An exposed tryptophan and a few aliphatic side chains on a β-sheet, bordered by carboxylates, pose a mixed problem: a binder has to cover the nonpolar surface without stranding the nearby charges away from water. An antibody Fv faced such a site on an inhibitor I9 domain-containing protein from Sclerotiniaceae. All structures and outcomes were computed rather than measured, with each mutation judged from the predicted interface.

Target: MPQYIITVGEDSTKSKAPEKYEAAVKDIKEKGGSVADEFDWGFIVNFPDDSISVSSIMENKTYETIEDGNGKVTTQNK

Starting Fv: VH: QVQLVQSGAEVKKPGASVKVSCKASGYTFTEYGMNWVRQAPRQGLEWMGMILLRSGVTRYAQKFKDRVTMTRDTSTSTVYMELSSLRSEDTAVYYCARSVTYDTELAFDYWGQGTLVTVSS VL: DIVMTQTPLSLSVTPGQPASISCRSSESLVDARGNNKLYWYLHKPGQPPQLLIYLASNRYSGVPDRFSGSGSGTDFTLKISRVEAEDVGVYYCMQSDSLPYTFGGGTKVEIK

The predicted pose of the binder on its target:
């Protein structure tokens, strides 16, 4: 099962903006993902194969970067 | 086997900068994070920051945020930590330490040998 | 920042006797999945720190089974069932629950 590493912006970390961070975790779960690990500035998630696109995830401006299971890094547009 | 080899000891004057390198071998460099931890004489360990090696994302302890820059060169599997505006209290041994980013463990499982930076007037 | 308080500051132990080191955090280290983001390192003289215990209670590969970690939330313990000469050094706990990552002040273990 491929894992994604998702970072949140510096102002959206668990310690600085717990409500935004928790909303981001909820957003992932609503998109069919499961959280494998949480850290202050992001989380590691599992998605079922082919169930979600990175561009769909990045519509949420809370996320800074997404690294997919093949090592491709996508950075949030300003 | 995993190895992290750091650059040699440095002597600097207050106000100067130092750039310490950490060359990794024995594993796929971009699959991990790299942390920098220092220890001043007779002091404990202090985390300075980290870099995710594939994305280049950095996070710095607030204490160092204005003075530290961490970079990497994936073609040489090398991480750099540059600390500017040095003060005598920056005298310390500086370690690079690999962290696992895929699992639930952000443990520092391999460490470099350390680099002594001495700041003296 | 999460403050990590270690006790005692030093231990002088007769070889073969047990040792116990406490680490207390100013905030809970439990993540949403129930993992305690707490780690133990041993810093021997002349060597870099080495990982002993991850996620509060899991021994890292190659670490002898005389080392064990326990605790949850804010209160953690490292135990050495029988101290040996090679166990001499300074023991540190560390948290990775929030940035900045912070270490305890260290506990020096020596043989008397």
């Amino acid at each position: 099962m491929p894992q994604y590493i998702i970072t949140v912006g510096e102002d959206s970390t668990k310690s600085k903006a717990p409500e935004k961070y928790e909303a981001a975790v909820k957003d992932i779960k609503e998109k069919g993902g499961s959280v494998a690990d949480e850290f202050d500035w992001g989380f590691i998630v599992n998605f079922p194969d082919d169930s979600i696109s990175v561009s769909s995830i990045m519509e949420n401006k809370t996320y800074e970067t997404i690294e997919d299971g093949n090592g491709k890094v996508t950075t949030q547009n300003k | 086997q995993v190895q992290l080899v750091q650059s040699g000891a440095e002597v600097k004057k207050p106000g100067a900068s130092v750039k310490v390198s950490c060359k990794a071998s024995g594993y796929t460099f971009t699959e991990y994070g790299m942390n920098w931890v220092r220890q001043a004489p007779r002091q404990g360990l202090e985390w300075m920051g980290m870099i995710l090696l594939r994305s280049g994302v950095t996070r710095y302890a607030q204490k160092f945020k204005d003075r530290v820059t961490m970079t990497r060169d994936t073609s040489t599997s090398t991480v750099y930590m540059e600390l500017s505006s040095l003060r005598s209290e920056d005298t310390a041994v500086y370690y690079c330490a690999r962290s696992v980013t895929y699992d639930t463990e952000l443990a520092f499982d391999y460490w470099g040998q350390g680099t002594l930076v001495t700041v003296s007037s | 920042d999460i403050v990590m308080t270690q006790t005692p500051l030093s231990l002088s132990v007769t070889p073969g006797q047990p040792a116990s080191i406490s680490c207390r955090s100013s905030e809970s280290l439990v993540d949403a999945r129930g993992n305690n983001k707490l780690y133990w390192y041993l810093h021997k003289p002349g060597q870099p720190p080495q990982l002993l215990i991850y996620l509060a209670s899991n021994r890292y590969s190659g670490v002898p089974d005389r080392f064990s970690g326990s605790g949850s939330g804010t209160d953690f313990t490292l135990k050495i069932s029988r101290v040996e000469a090679e166990d001499v050094g300074v023991y540190y706990c560390m948290q990775s629950d929030s940035l900045p990552y912070t270490f305890g002040g260290g506990t020096k273990v020596e043989i008397k």

Antibody residues carry HC or LC for the heavy or light chain, unprefixed residues belong to the target, and numbering is sequential along each chain. Each mutant was built on and compared with the baseline, the best design up to that point.

HC Leu52Gly + HC Arg59Gln + LC Ala32Ile ranked far worse than the starting Fv. In CDR-H2, HC Leu52 had rested against Trp41, while HC Arg59 had paired with Glu64 and hydrogen-bonded to the Val8 backbone. LC Ala32, in CDR-L1, had only grazed Glu38. The mutant could not be placed reliably on the target, and no single mutation could be blamed.

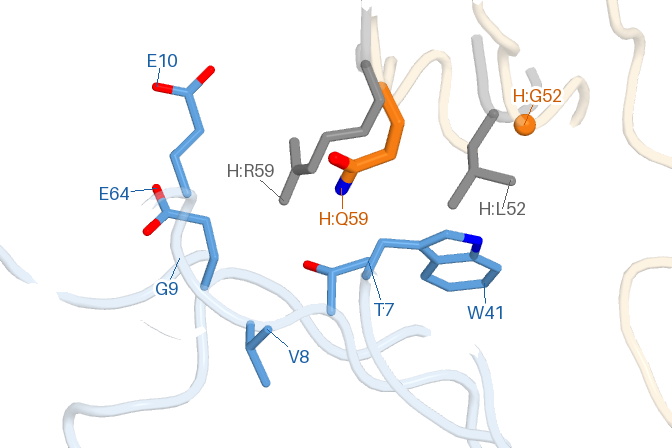
HC Arg59Gln and HC Leu52Gly near Val8, Trp41 and Glu64, with old side chains gray, new ones orange and target residues blue. Here and below, any dashes link polar atoms that lie close in one sampled model; the description keeps to bonds found in a majority of the models.

LC Lys37Tyr was predicted to impair binding severely. This CDR-L1 lysine had formed a salt bridge with Asp37 and a hydrogen bond to the Glu38 backbone. No dependable pose emerged with tyrosine, whose bulky neutral ring was probably a poor substitute for a flexible cation.

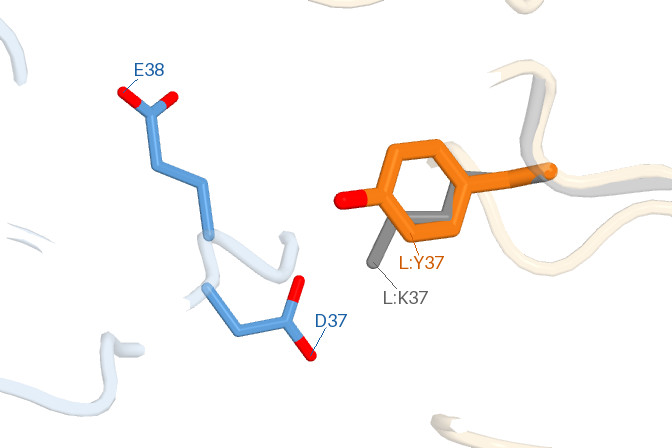
LC Lys37Tyr, laid onto the baseline pose, beside Asp37 and Glu38.

With HC Arg54Trp + HC Arg59Met + HC Tyr102Leu, predicted affinity decreased sharply. The CDR-H2 arginines had paired with Glu67 and Glu64, respectively, and HC Tyr102 of CDR-H3 had covered Ile5. Removing cations from an acidic surface was a plausible cause, although the mutations were not separated and the new geometry was uncertain.

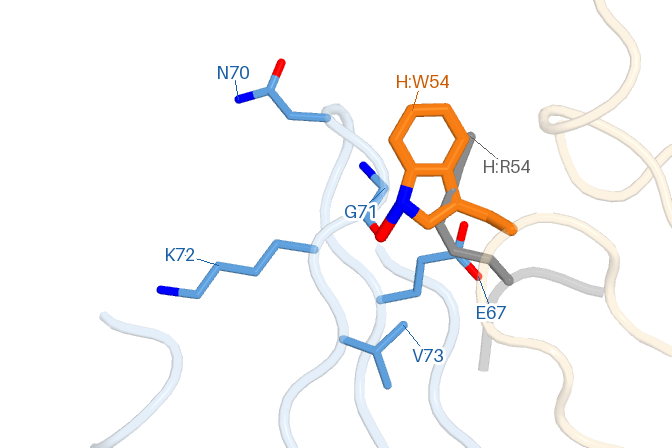
HC Arg54Trp beside Glu67, Gly71 and Val73.

LC Arg33Lys ranked about the same and was not kept. The CDR-L1 arginine had bonded to the Ala36 backbone and paired with Asp37, whereas lysine scarcely reached either. The salt bridge from LC Lys37 to Asp37 also disappeared, suggesting that these ion pairs were dispensable.

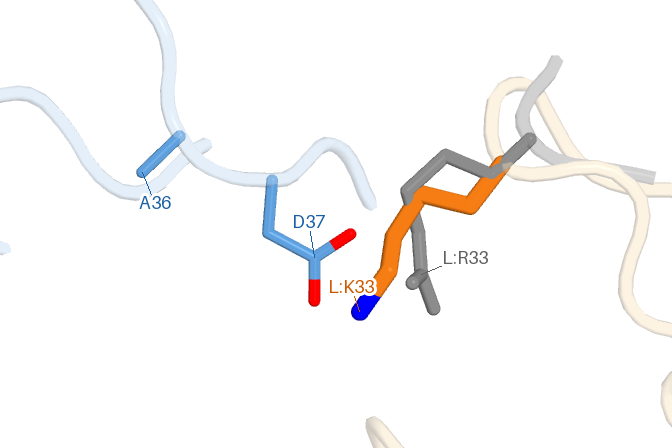
LC Arg33Lys near Ala36 and Asp37, with the old binder laid onto the new pose.

HC Val57Ser + HC Arg59Ile + LC Leu99Arg ranked much worse. HC Val57 of CDR-H2 had contacted Trp41 and Thr65. LC Leu99 of CDR-L3 had lain against Asp40 and Trp41, its backbone hydrogen-bonded to Asp40. Nonpolar cover and the partner of Glu64 were removed together, and no credible pose showed which loss mattered.

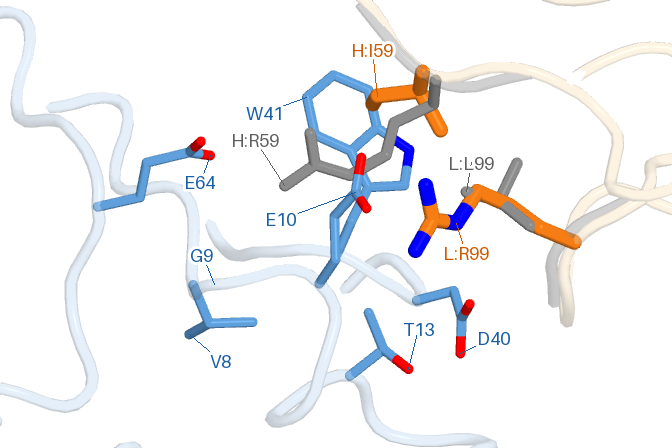
LC Leu99Arg and HC Arg59Ile, superimposed on the baseline pose, near Asp40, Trp41 and Glu64.

A large decrease in predicted affinity followed HC Leu52His + HC Thr104Lys + LC Tyr101Val. HC Leu52 and, marginally, LC Tyr101 of CDR-L3 had touched Trp41, while HC Thr104 of CDR-H3 had met Asp37. Lysine near that carboxylate might seem favorable, but its own effect could not be read from a combined mutant of uncertain placement.

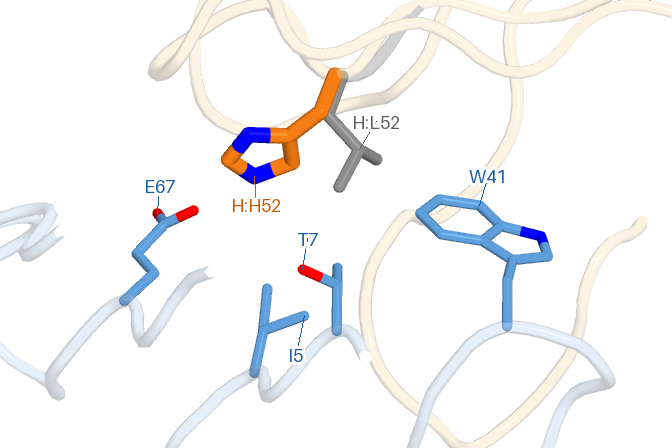
HC Leu52His, laid onto the baseline pose, near Ile5, Thr7 and Trp41.

HC Arg59Gly alone was predicted to impair binding greatly, and left the pose unresolved. Glycine could offer neither the bonds to Glu64 and Val8 nor the packing against Glu10 and Trp41. Every mutant lacking this arginine fared badly, consistent with an anchoring role for its long, charged side chain.

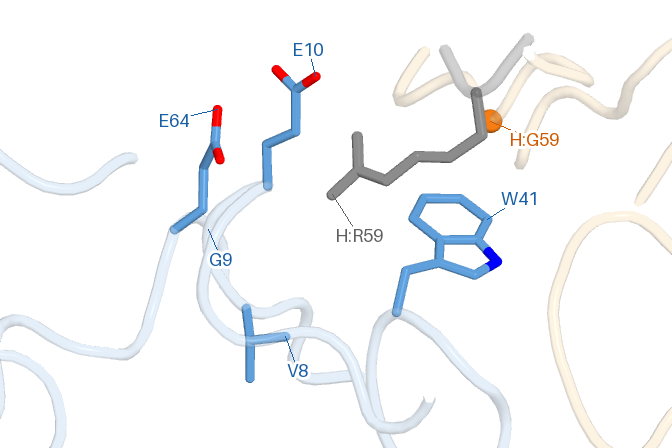
HC Arg59Gly among Val8, Glu10, Trp41 and Glu64.

HC Thr101Leu ranked better and became the baseline. The CDR-H3 threonine had brushed Ile5 and Ile44. Leucine touched these and Asp37 just as lightly, while LC Arg33 gained a hydrogen bond to the Val35 backbone. A nonpolar side chain may have suited the isoleucines better, though such faint contacts explained little.

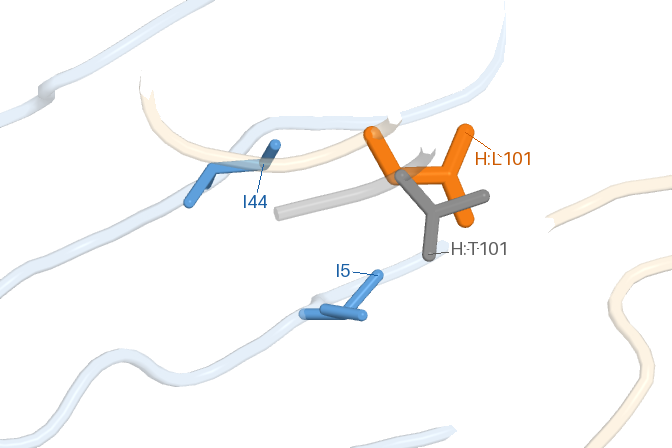
HC Thr101Leu beside Ile5 and Ile44.

Predicted affinity increased greatly with HC Val100Asp + LC Ala32Ser + LC Tyr101Ile, and all were carried forward. The serine hydroxyl turned a glancing contact with Glu38 into a hydrogen bond. HC position 100 in CDR-H3 made no lasting target contact before or after, and LC position 101 lost its light touch on Trp41.

Elsewhere, HC Glu105 settled against Asp37, and LC Asp31 no longer lay near that like charge. HC Val57 left Trp41, and LC Arg33 lost its bond to Val35. The new hydrogen bond or a rearrangement of the loops could have helped, but no mutation was tested alone.

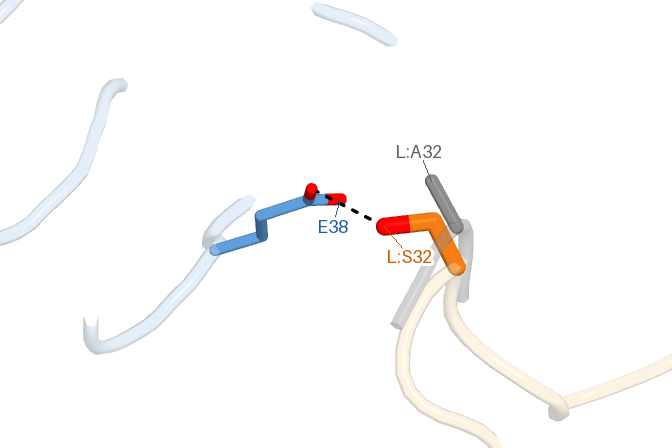
LC Ala32Ser beside Glu38.

HC Leu52Tyr ranked far worse than this new baseline. Leucine had fitted against Trp41, whereas tyrosine gave no trustworthy complex. Together with the less direct evidence from glycine and histidine, this suggested a space suited to a medium-sized aliphatic group.

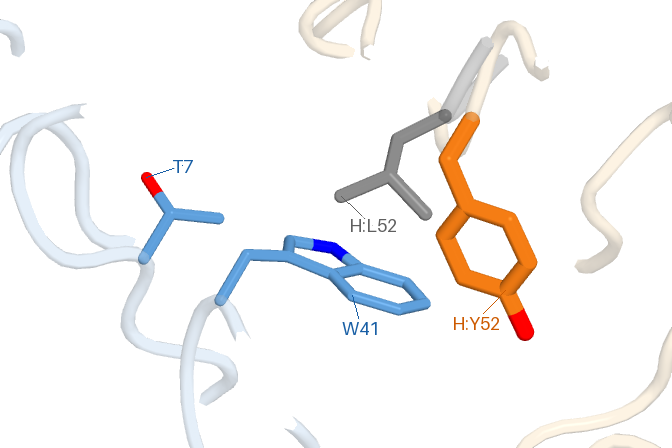
HC Leu52Tyr near Thr7 and Trp41.

LC Leu99Pro caused a steep decrease in predicted affinity. The leucine had packed against Asp40 and Trp41. Proline may have shortened that reach or distorted CDR-L3, but the pose was too uncertain to tell.

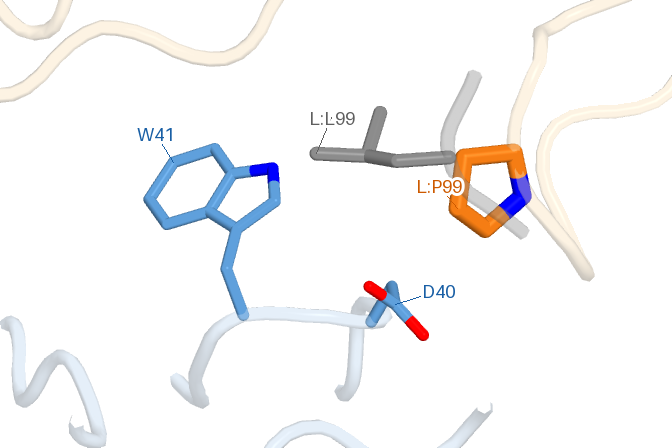
LC Leu99Pro beside Asp40 and Trp41.

HC Ser55Ala left the ranking essentially unchanged, and serine was retained. Both side chains met Val73 from CDR-H2, so the hydroxyl apparently contributed little.

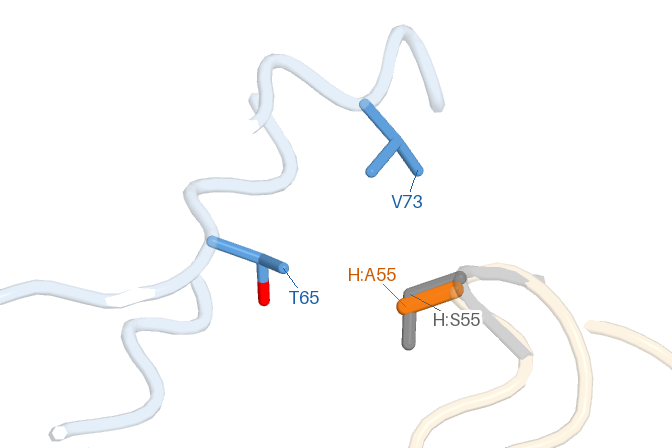
HC Ser55Ala near Thr65 and Val73.

HC Glu105Lys was predicted to improve binding and entered the baseline. The CDR-H3 glutamate had pressed a negative charge against Asp37; lysine kept the packing and formed a salt bridge. LC Arg33 meanwhile gave up its own pairing with Asp37 and regained the bond to Val35. Replacing repulsion with attraction was the likely benefit.

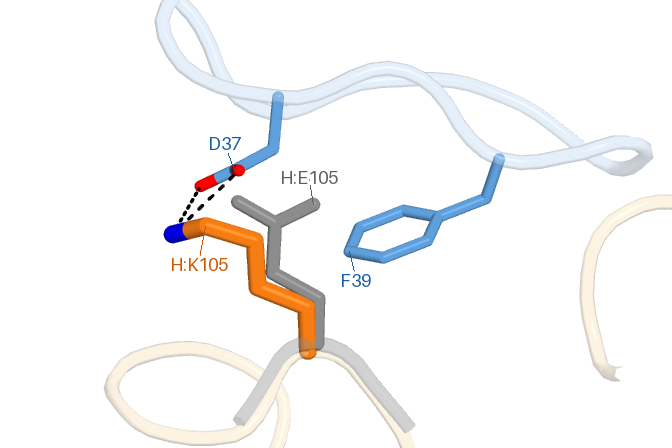
HC Glu105Lys near Asp37 and Phe39.

HC Tyr102Lys + HC Lys105Glu + LC Leu99Phe ranked far worse, with no well-defined complex. It removed a ring that by then lay on Ile44, undid the pairing with Asp37, and enlarged the side chain beside Asp40 and Trp41. The charge reversal probably contributed, given the preceding mutant, but the other shares were unknown.

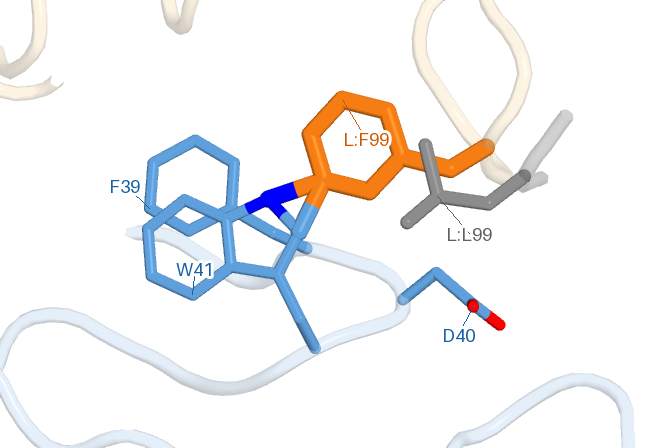
LC Leu99Phe beside Phe39, Asp40 and Trp41.

Predicted affinity decreased with HC Arg54Tyr. The ring still lay against Glu67 and Gly71, but the salt bridge to Glu67 and the contact with Val73 were gone, and HC Val57 parted from Thr65. Aromatic packing seemed unable to replace the charge and reach of arginine.

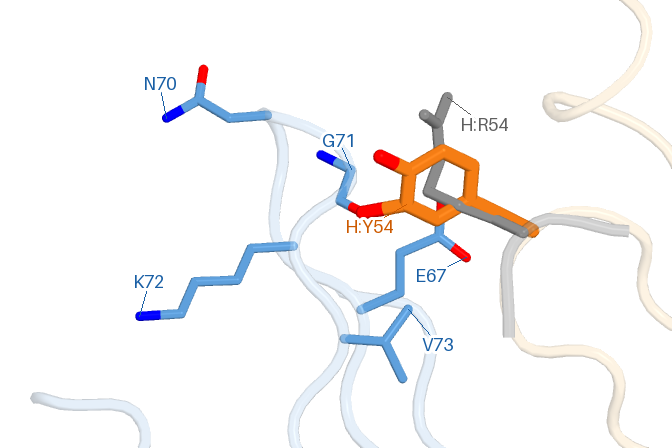
HC Arg54Tyr near Glu67, Gly71 and Val73.

LC Arg33Tyr made no appreciable difference to predicted binding and was not adopted. Tyrosine kept the bond to the Val35 backbone, traded the Ala36 contacts for packing along Val35, Asp37 and Glu38, and hydrogen-bonded to Glu38. However, LC Ser32 lost its bond to Glu38, and LC Asp97 its salt bridge to Lys14. Gains and losses may have cancelled.

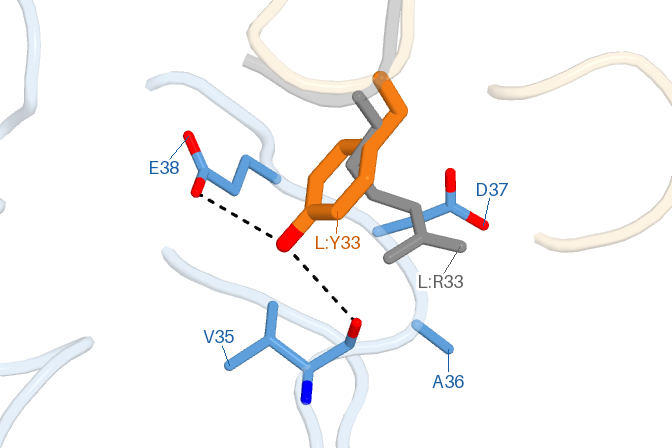
LC Arg33Tyr alongside Val35, Ala36, Asp37 and Glu38.

HC Ser55Arg ranked worse. Arginine abandoned Val73 to lie on Thr65 and hydrogen-bond to the Ile66 backbone, while HC Val57 lost contact with Thr7. Since alanine had been tolerated, the added bulk probably disturbed the local fit more than the new bond repaid.

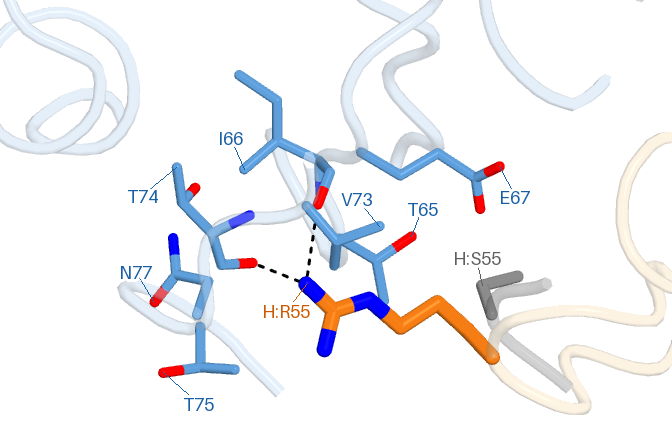
HC Ser55Arg near Thr65, Ile66 and Val73.

The best design overall was HC Val100Asp + HC Thr101Leu + HC Glu105Lys + LC Ala32Ser + LC Tyr101Ile. It ranked far better than the start, and its interface was predicted with confidence.

Final Fv: VH: QVQLVQSGAEVKKPGASVKVSCKASGYTFTEYGMNWVRQAPRQGLEWMGMILLRSGVTRYAQKFKDRVTMTRDTSTSTVYMELSSLRSEDTAVYYCARSDLYDTKLAFDYWGQGTLVTVSS VL: DIVMTQTPLSLSVTPGQPASISCRSSESLVDSRGNNKLYWYLHKPGQPPQLLIYLASNRYSGVPDRFSGSGSGTDFTLKISRVEAEDVGVYYCMQSDSLPITFGGGTKVEIK

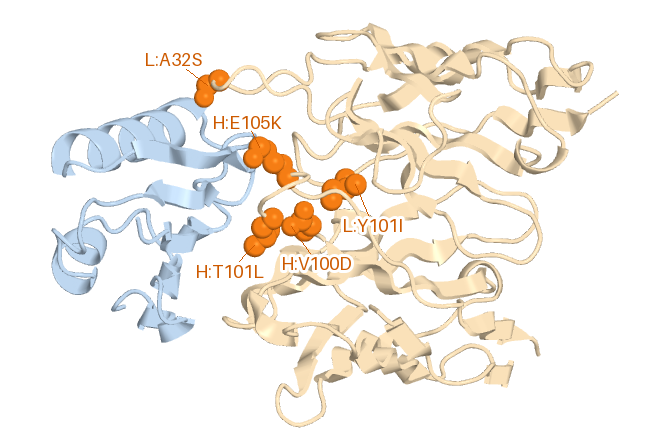
The final complex, with the target pale blue, the binder pale orange and side chains that differ from the start as orange spheres.

The predictions favored a nonpolar center bordered by well-placed cations. In the center, HC Met50, HC Leu52, HC Leu101 and LC Leu99 surrounded Trp41, with HC Leu101 also covering Ile5, HC Tyr102 on Ile44 and HC Leu106 on Phe39. At the border, the preferred residues were HC Arg59 for Glu64 and the Val8 backbone, HC Arg54 for Glu67, HC Lys105 for Asp37 and LC Lys37 for the Glu38 backbone. A hydroxyl at LC position 32 suited Glu38, though its support came only from a combined mutant. LC position 33 accepted arginine, lysine or tyrosine, and HC position 55 either serine or alanine.

The changes to avoid, by the same predictions, were an acid facing Asp37, neutral replacements for the anchoring cations, a ring in place of HC Leu52 or LC Leu99, and a long side chain such as arginine at HC position 55.